User: Which surface does this minibinder cover? The target is a DUF2019 domain-containing protein from Blautia, possibly just one domain of it.

Target: MKSSSRELDDKFLSSGQENIRLAIALERFFELCPQDGALYGQYRDYLKKRFRPAMEKLIRARETENVKVLFGLAEVTSVQMDELLALAQKYGNTECVLWLLSKKEEQFGFGGKDMEL

Starting binder: SLSEEEIFDALLDLFERALARGGAESLRAVFREVMKDFRPNFDLEDFLRRAAAKGSPTSRRLDEAYLEVREEEKRQ

This is the structural model for those sequences.
């Protein structure tokens, strides 16, 4: 039995401490789906707003499936991609480095003129 | 978590896609990223030996690109 999803959600919505809100969001968001309505959207929007610290925590914890989910919700720029790669390298997260490199190749390429920018 | 074989396959696929997209320059760019992002926890020379042993059609191109990037770093 979870100690109370309602208690966590209430604390997320009322807390003024960003580190507490982030920890709750990282626990609760990945248990929800879009059909959970406004609550899903509030967690999603918060994690997108706090994207770098959220991704750092996920990468450090080796929560690679959750990294992929959150990545897919953001429009990651080339600069942000390089920041994520640096974080994955910092924590020795080889699986995440490989996945991010694959996404970088798909979205931006590696110095070729593919996609005619 | 990925097995050693899954890591090898994913990395080889990345290099093969880069080669197809942008040739030797793209291979060098991928090596620069990999050397920056994996080291010291990944043995690229072992990866290259395994690619050659498996008969990858790109293994010579990979070896050449790696040597060029390694020489670049030594001149830094």
């Amino acid at each position: 039995m979870k100690s109370s999803s309602r208690e966590l959600d209430d604390k997320f919505l009322s807390s003024g401490q960003e580190n507490i809100r982030l920890a709750i969001a990282l626990e609760r968001f990945f248990e929800l789906c879009p059909q959970d309505g406004a609550l899903y959207g509030q967690y999603r929007d918060y994690l997108k707003k706090r994207f770098r610290p959220a991704m750092e925590k996920l990468i450090r914890a080796r929560e690679t499936e959750n990294v992929k989910v959150l990545f897919g919700l953001a429009e990651v720029t080339s600069v942000q991609m390089d920041e994520l790669l640096a974080l994955a390298q910092k924590y020795g997260n080889t699986e995440c480095v490989l996945w991010l490199l694959s996404k970088k190749e798909e979205q931006f390429g590696f110095g070729g003129k593919d996609m005619e920018l | 978590s990925l097995s050693e074989e899954e890591i090898f396959d994913a990395l080889l696929d990345l290099f093969e896609r880069a080669l197809a997209r942008g040739g030797a320059e793209s291979l060098r760019a991928v090596f620069r990223e990999v050397m920056k992002d994996f080291r010291p926890n990944f043995d690229l020379e072992d990866f290259l030996r395994r690619a050659a042993a498996k008969g990858s059609p790109t293994s010579r191109r990979l070896d050449e690109a790696y040597l060029e990037v390694r020489e670049e770093e030594k001149r830094q």

Reply: It covers a mostly helical surface, where target L85, V97, L98, L101 and the loop residue F110 lie among charged side chains such as E95, K104 and E105. The 76-residue binder meets it mainly through helices 1 and 2. All structures and binding changes here are computed from modelled interfaces, not measured.

User: The first trial is L2Y/L11M/A29E. Binder L2, in a loop, touches target E95, L11 in helix 1 touches L98, and A29 in helix 2 touches F110. What happens?

Reply: The variant is a poorer predicted binder. Those contacts persist and Y2 also reaches target L98, so the contacts don't explain the loss.

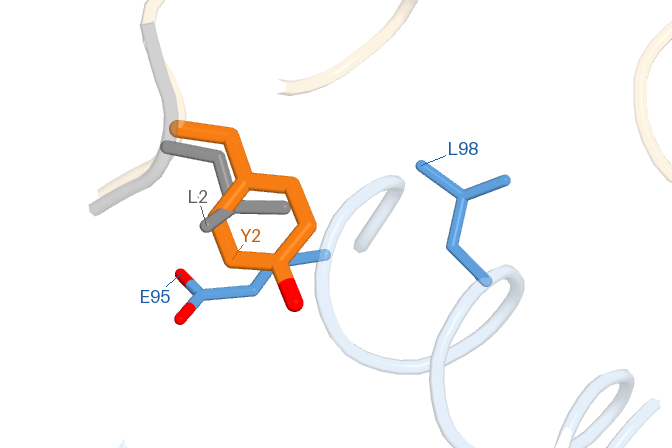
L2Y near target E95 and L98, with the old side chain gray, the new one orange and target residues blue. The close-ups each come from a single predicted structure, whose polar contacts are dashed; some don't hold up in repeat predictions, and the text doesn't count them.

User: What about L2T alone, at that same contact with target E95?

Reply: It gives a poorer predicted binder. T2 keeps the contact and adds a hydrogen bond to E95, which may not repay the loss of leucine's larger nonpolar surface.

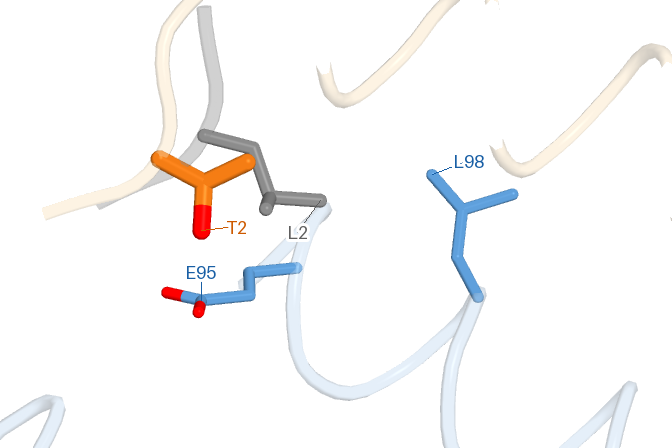
L2T beside target E95 and L98.

User: Binder R21, in helix 1, forms a salt bridge with target E105. How does R21L fare?

Reply: It is a far poorer predicted binder and cannot be placed reliably on the target. Leucine has no charge to pair with E105, which suggests the bridge helps anchor the helix.

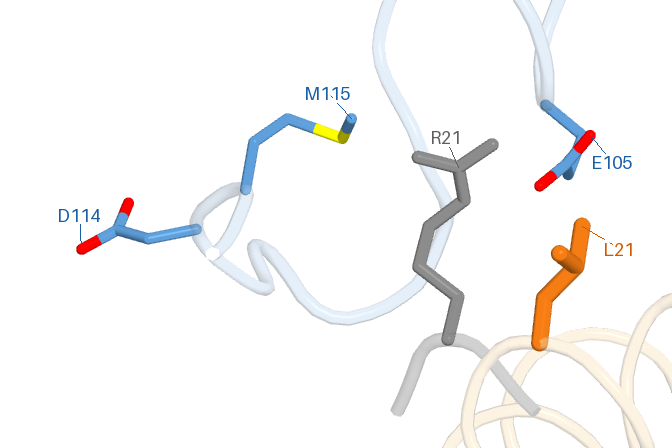
R21L with target E105, D114 and M115.

User: And L2R, replacing the leucine that rests against target E95?

Reply: A poorer predicted binder results, with an uncertain binding position. Arginine could in principle pair with glutamate, but a nearby opposite charge apparently isn't enough.

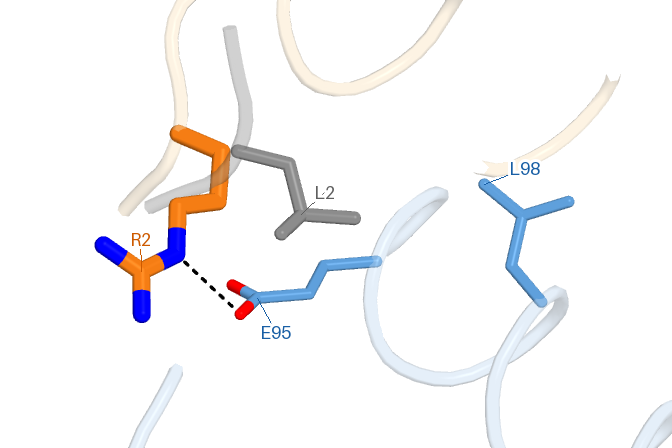
L2R near target E95 and L98.

User: Next is S1T/R21I/R39I. Binder loop residues S1 and R39 graze target E95 and Q89 respectively, while R21 bridges to E105.

Reply: This is a poorer predicted binder, again without a dependable pose. Losing the R21 bridge is a plausible cause, given R21L, though the other replacements may contribute.

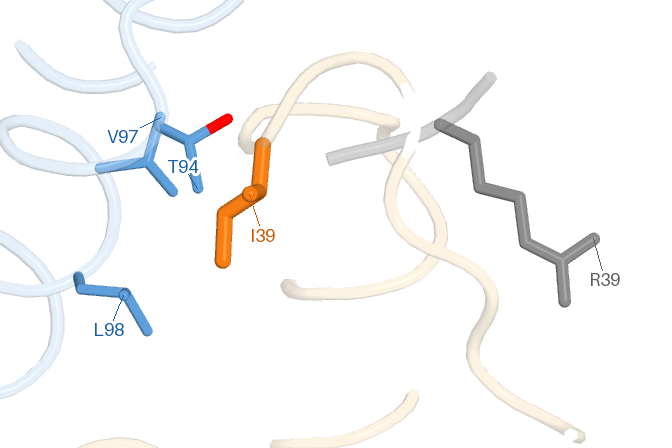
R39I with target T94, V97 and L98, the variant overlaid on the earlier design's pose.

User: Binder F38, in helix 2, lies against target T94, V97, L98 and L101. What does F38L do?

Reply: It makes a far better predicted binder and becomes the incumbent, the design that further edits build on. L38 keeps T94, V97 and L98 but gives up L101. Elsewhere, binder N41 gains a hydrogen bond to the target Q89 backbone, and the L2 backbone gains one to E95. A smaller hydrophobic side chain may let the binder settle more comfortably.

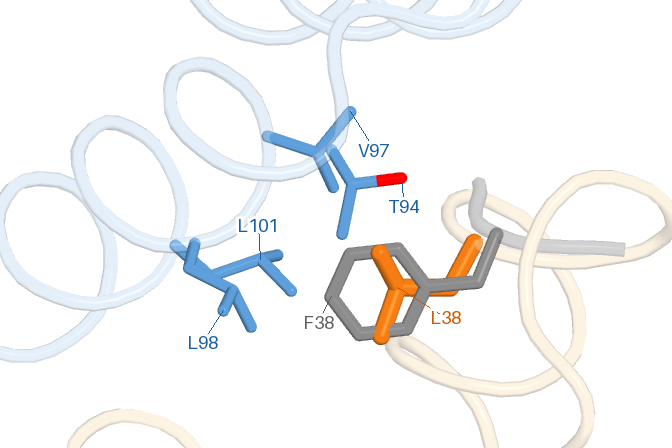
F38L among target T94, V97, L98 and L101.

User: How about L2Y/E25D/E33P? Binder L2 touches target E95. In helix 2, E25 has no stable partner, while E33 forms a salt bridge with target K104, touches F110 and lies near the similarly charged D82.

Reply: That is a far poorer predicted binder than the incumbent. Y2 and D25 leave their positions' contacts unchanged. P33 touches target L101 and F110 but loses the bridge, and binder D37 leaves L85. Lost charge pairing and proline's disruption of the helix are likely causes, though neither is isolated.

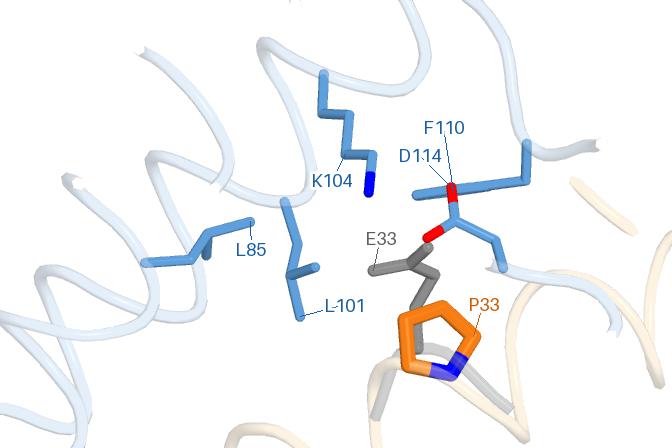
E33P with target L85, L101, K104, F110 and D114.

User: Then R28K/V30A/N41V? In binder helix 2, R28 has no lasting contact and V30 touches target F110. Loop residue N41 bonds to the target Q89 backbone and touches G92.

Reply: Together they yield a better predicted binder, and all three carry forward. K28 stays unengaged, A30 still meets F110, and V41 only brushes target T94. Binder L14 gains contact with E105 and F110, and R21 bonds to the E105 backbone, while hydrogen bonds to Q89 and E95 disappear. The smaller A30 might make room around F110, but no single replacement can take the credit.

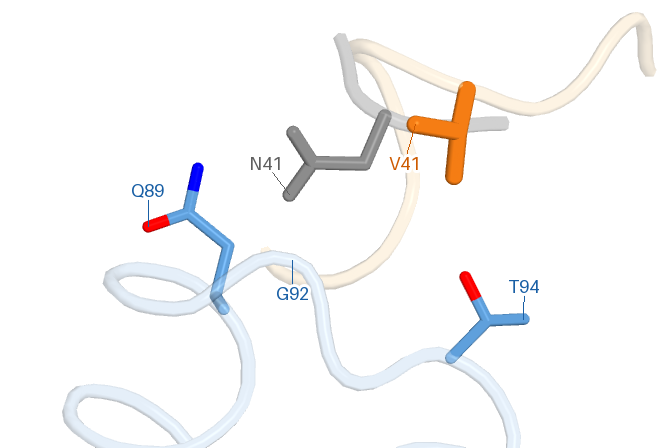
N41V near target Q89, G92 and T94.

User: What of L11F/E33Q/P40L? Binder L11 skims target L98, E33 pairs with K104, and loop residue P40 skims Q89.

Reply: The result is a far poorer predicted binder. F11 reaches target L98 and L101 as binder I7 loses L98, and L40 remains marginal. Q33 hydrogen-bonds to D82 and K104 but lacks the salt bridge. Both variants that remove E33 fare badly, hinting that its charge matters, although both carry other edits.

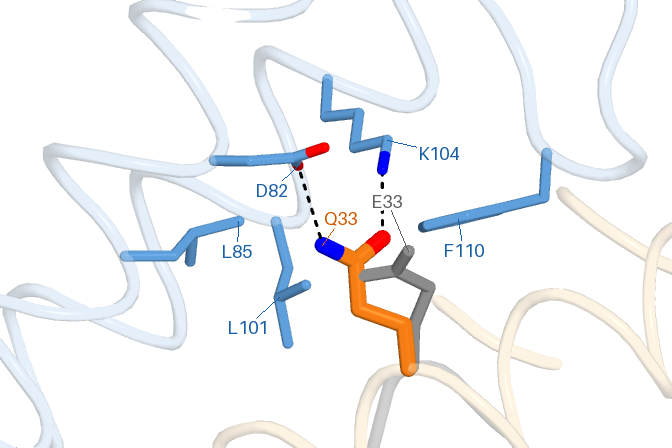
E33Q with target D82, L85, L101, K104 and F110.

User: Binder D37, in helix 2, sits against target L85. What follows from D37R?

Reply: A better predicted binder, and the new incumbent. R37 keeps L85 and hydrogen-bonds to target Q89, while binder E33 gains contact with L101. Arginine's long stem probably suits the leucine while its polar tip reaches the glutamine.

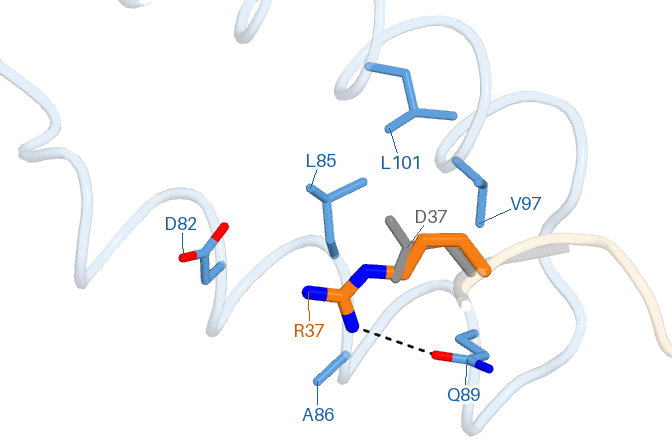
D37R with target D82, L85, A86, Q89, V97 and L101.

User: Consider I7R/R17K/S26P. In binder helix 1, I7 touches target L98, and R17 hydrogen-bonds to S102 and bridges to E105. S26, in helix 2, grazes F110.

Reply: It is a comparable predicted binder, so the incumbent stays. R7 lies against target T94 and L98, K17 touches E105 without the earlier polar bonds, and P26 still grazes F110. Binder F42 also gains L98, so added packing may offset the lost bonds.

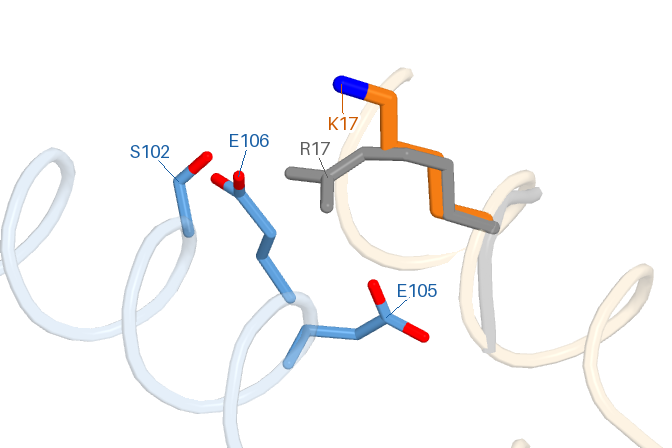
R17K beside target S102, E105 and E106.

User: And L2N/S26I/R32H? Binder L2 rests on target E95, S26 is at the edge of F110, and R32 in helix 2 has no regular partner.

Reply: This combination is a poorer predicted binder. N2 lets go of E95, I26 only brushes target F110 and G111, and H32 remains unengaged. Despite gains elsewhere, binder R21 loses its contacts with G109 and the E106 backbone. A cost from replacing L2 would fit the earlier trials, but is not isolated here.

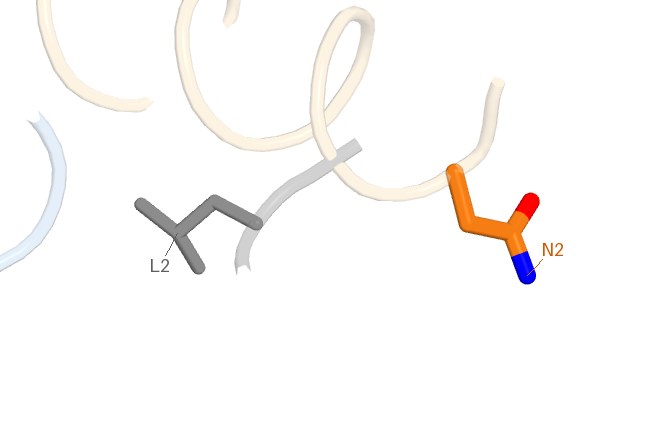
L2N, with the old binder superimposed on the new pose.

User: What happens with I7L/S26M/A30I? Binder I7 contacts target L98, A30 contacts F110, and S26 just reaches F110.

Reply: It produces a far poorer predicted binder. L7 shifts to target T94 and E95, while M26 and I30 merely graze E105. Binder L14 loses F110 and R17 loses its salt bridge. Extra bulk near F110 may displace the binder, consistent with the earlier gain that included V30A.

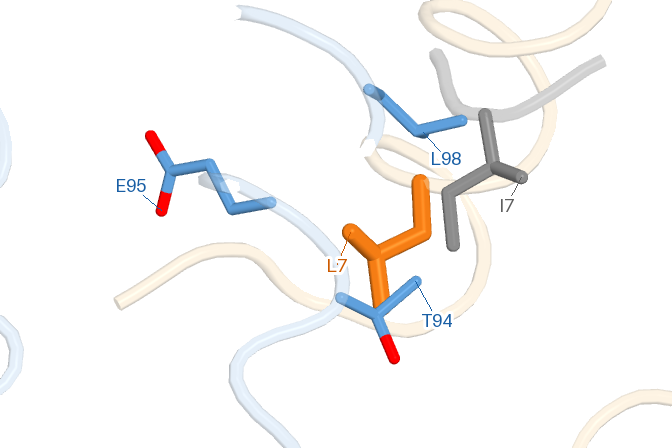
I7L with target T94, E95 and L98.

User: Binder V34, in helix 2, makes only glancing contact with target L101. How does V34L compare?

Reply: It is a poorer predicted binder. L34 still hardly meets L101, and binder L11 gains L98, so the contacts offer no clear reason.

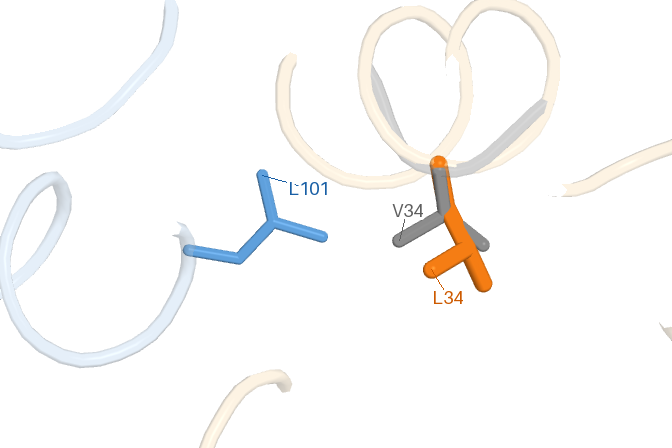
V34L beside target L101.

User: Now I7V/A29M/L38K. Binder I7 touches target L98, A29 touches F110, and L38 covers V97 and L98.

Reply: These add up to a poorer predicted binder. V7 and M29 keep their partners, but K38 leaves the hydrophobic patch and only skims target Q89. A charge probably suits that patch badly, though the other replacements could share the cost.

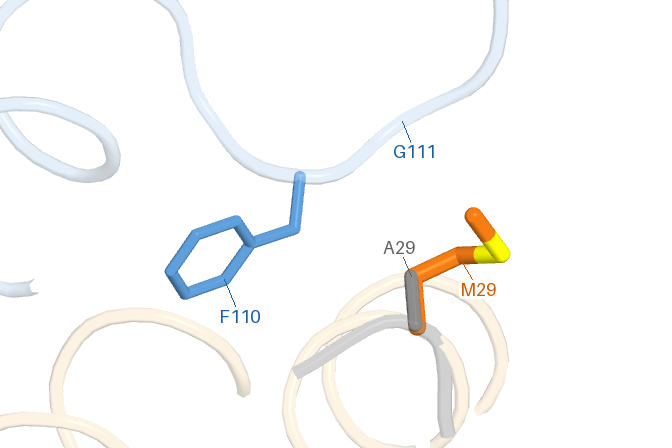
A29M near target F110 and G111.

User: What does R21L do in this incumbent? Binder R21 now bridges to target E105, bonds to the E105 and E106 backbones, and touches G109.

Reply: Here too it makes a poorer predicted binder, though the drop is less severe than before. L21 finds no stable partner. New contacts to E105 from binder R17 and the A18 backbone may cushion the loss of arginine's polar bonds.

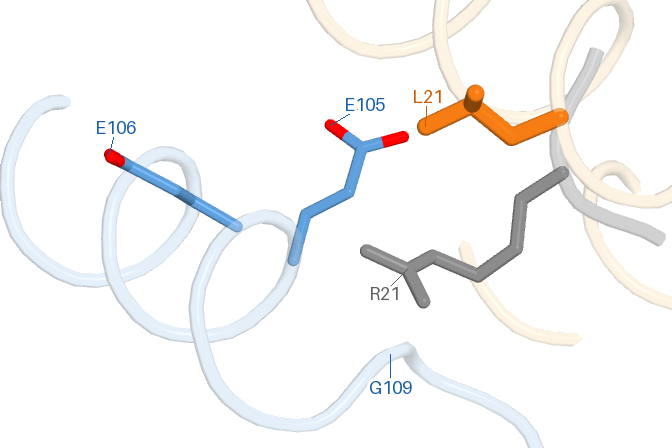
R21L with target E105, E106 and G109.

User: And R17Y, where the binder's arginine hydrogen-bonds to target S102 and pairs with E105?

Reply: That variant is a far poorer predicted binder. Y17 lies against E105 but makes neither bond, while binder R21 loses G109 and L38 loses L98. The lysine variant also lost those bonds yet held level alongside its other edits, so tyrosine's rigid bulk or lack of charge may add to the damage.

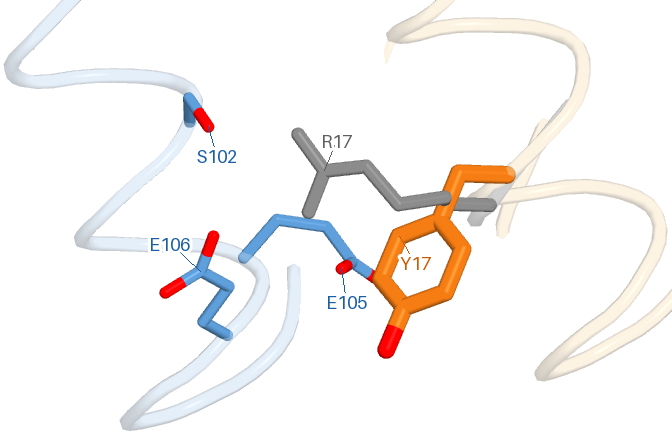
R17Y near target S102, E105 and E106.

User: Which design is best overall, and what does this target want from a binder?

Reply: The best carries R28K/V30A/D37R/F38L/N41V. It is a far better predicted binder than the start, with a confidently modelled interface.

Final binder: SLSEEEIFDALLDLFERALARGGAESLKAAFREVMKRLRPVFDLEDFLRRAAAKGSPTSRRLDEAYLEVREEEKRQ

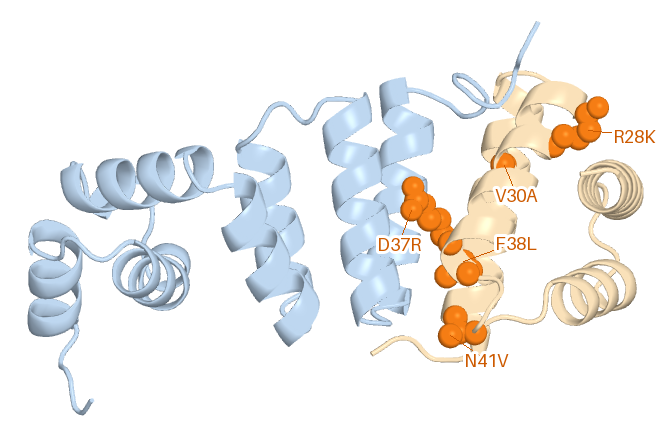
The final complex, with the target pale blue, the binder pale orange and side chains that differ from the start as orange spheres.

The predictions favor moderately sized hydrophobic side chains in the center: binder I7, L14 and L38 over target V97, L98 and L101, with leucine clearly preferred to phenylalanine at 38. They also favor keeping binder L2 against target E95 and valine at 34. Alanines at binder 29 and 30 appear to suit target F110, though that evidence comes from combined edits.

Around this center, the predictions favor charged side chains with specific partners. Binder R17 and R21 hold target E105 and its neighbors, R37 spans L85 and Q89, and E33 probably helps by pairing with K104. They disfavor leucine at binder 21, tyrosine at 17 and polar replacements at 2. Less certainly, they argue against a charge at 38, bulk at 30 and removing the acid at 33.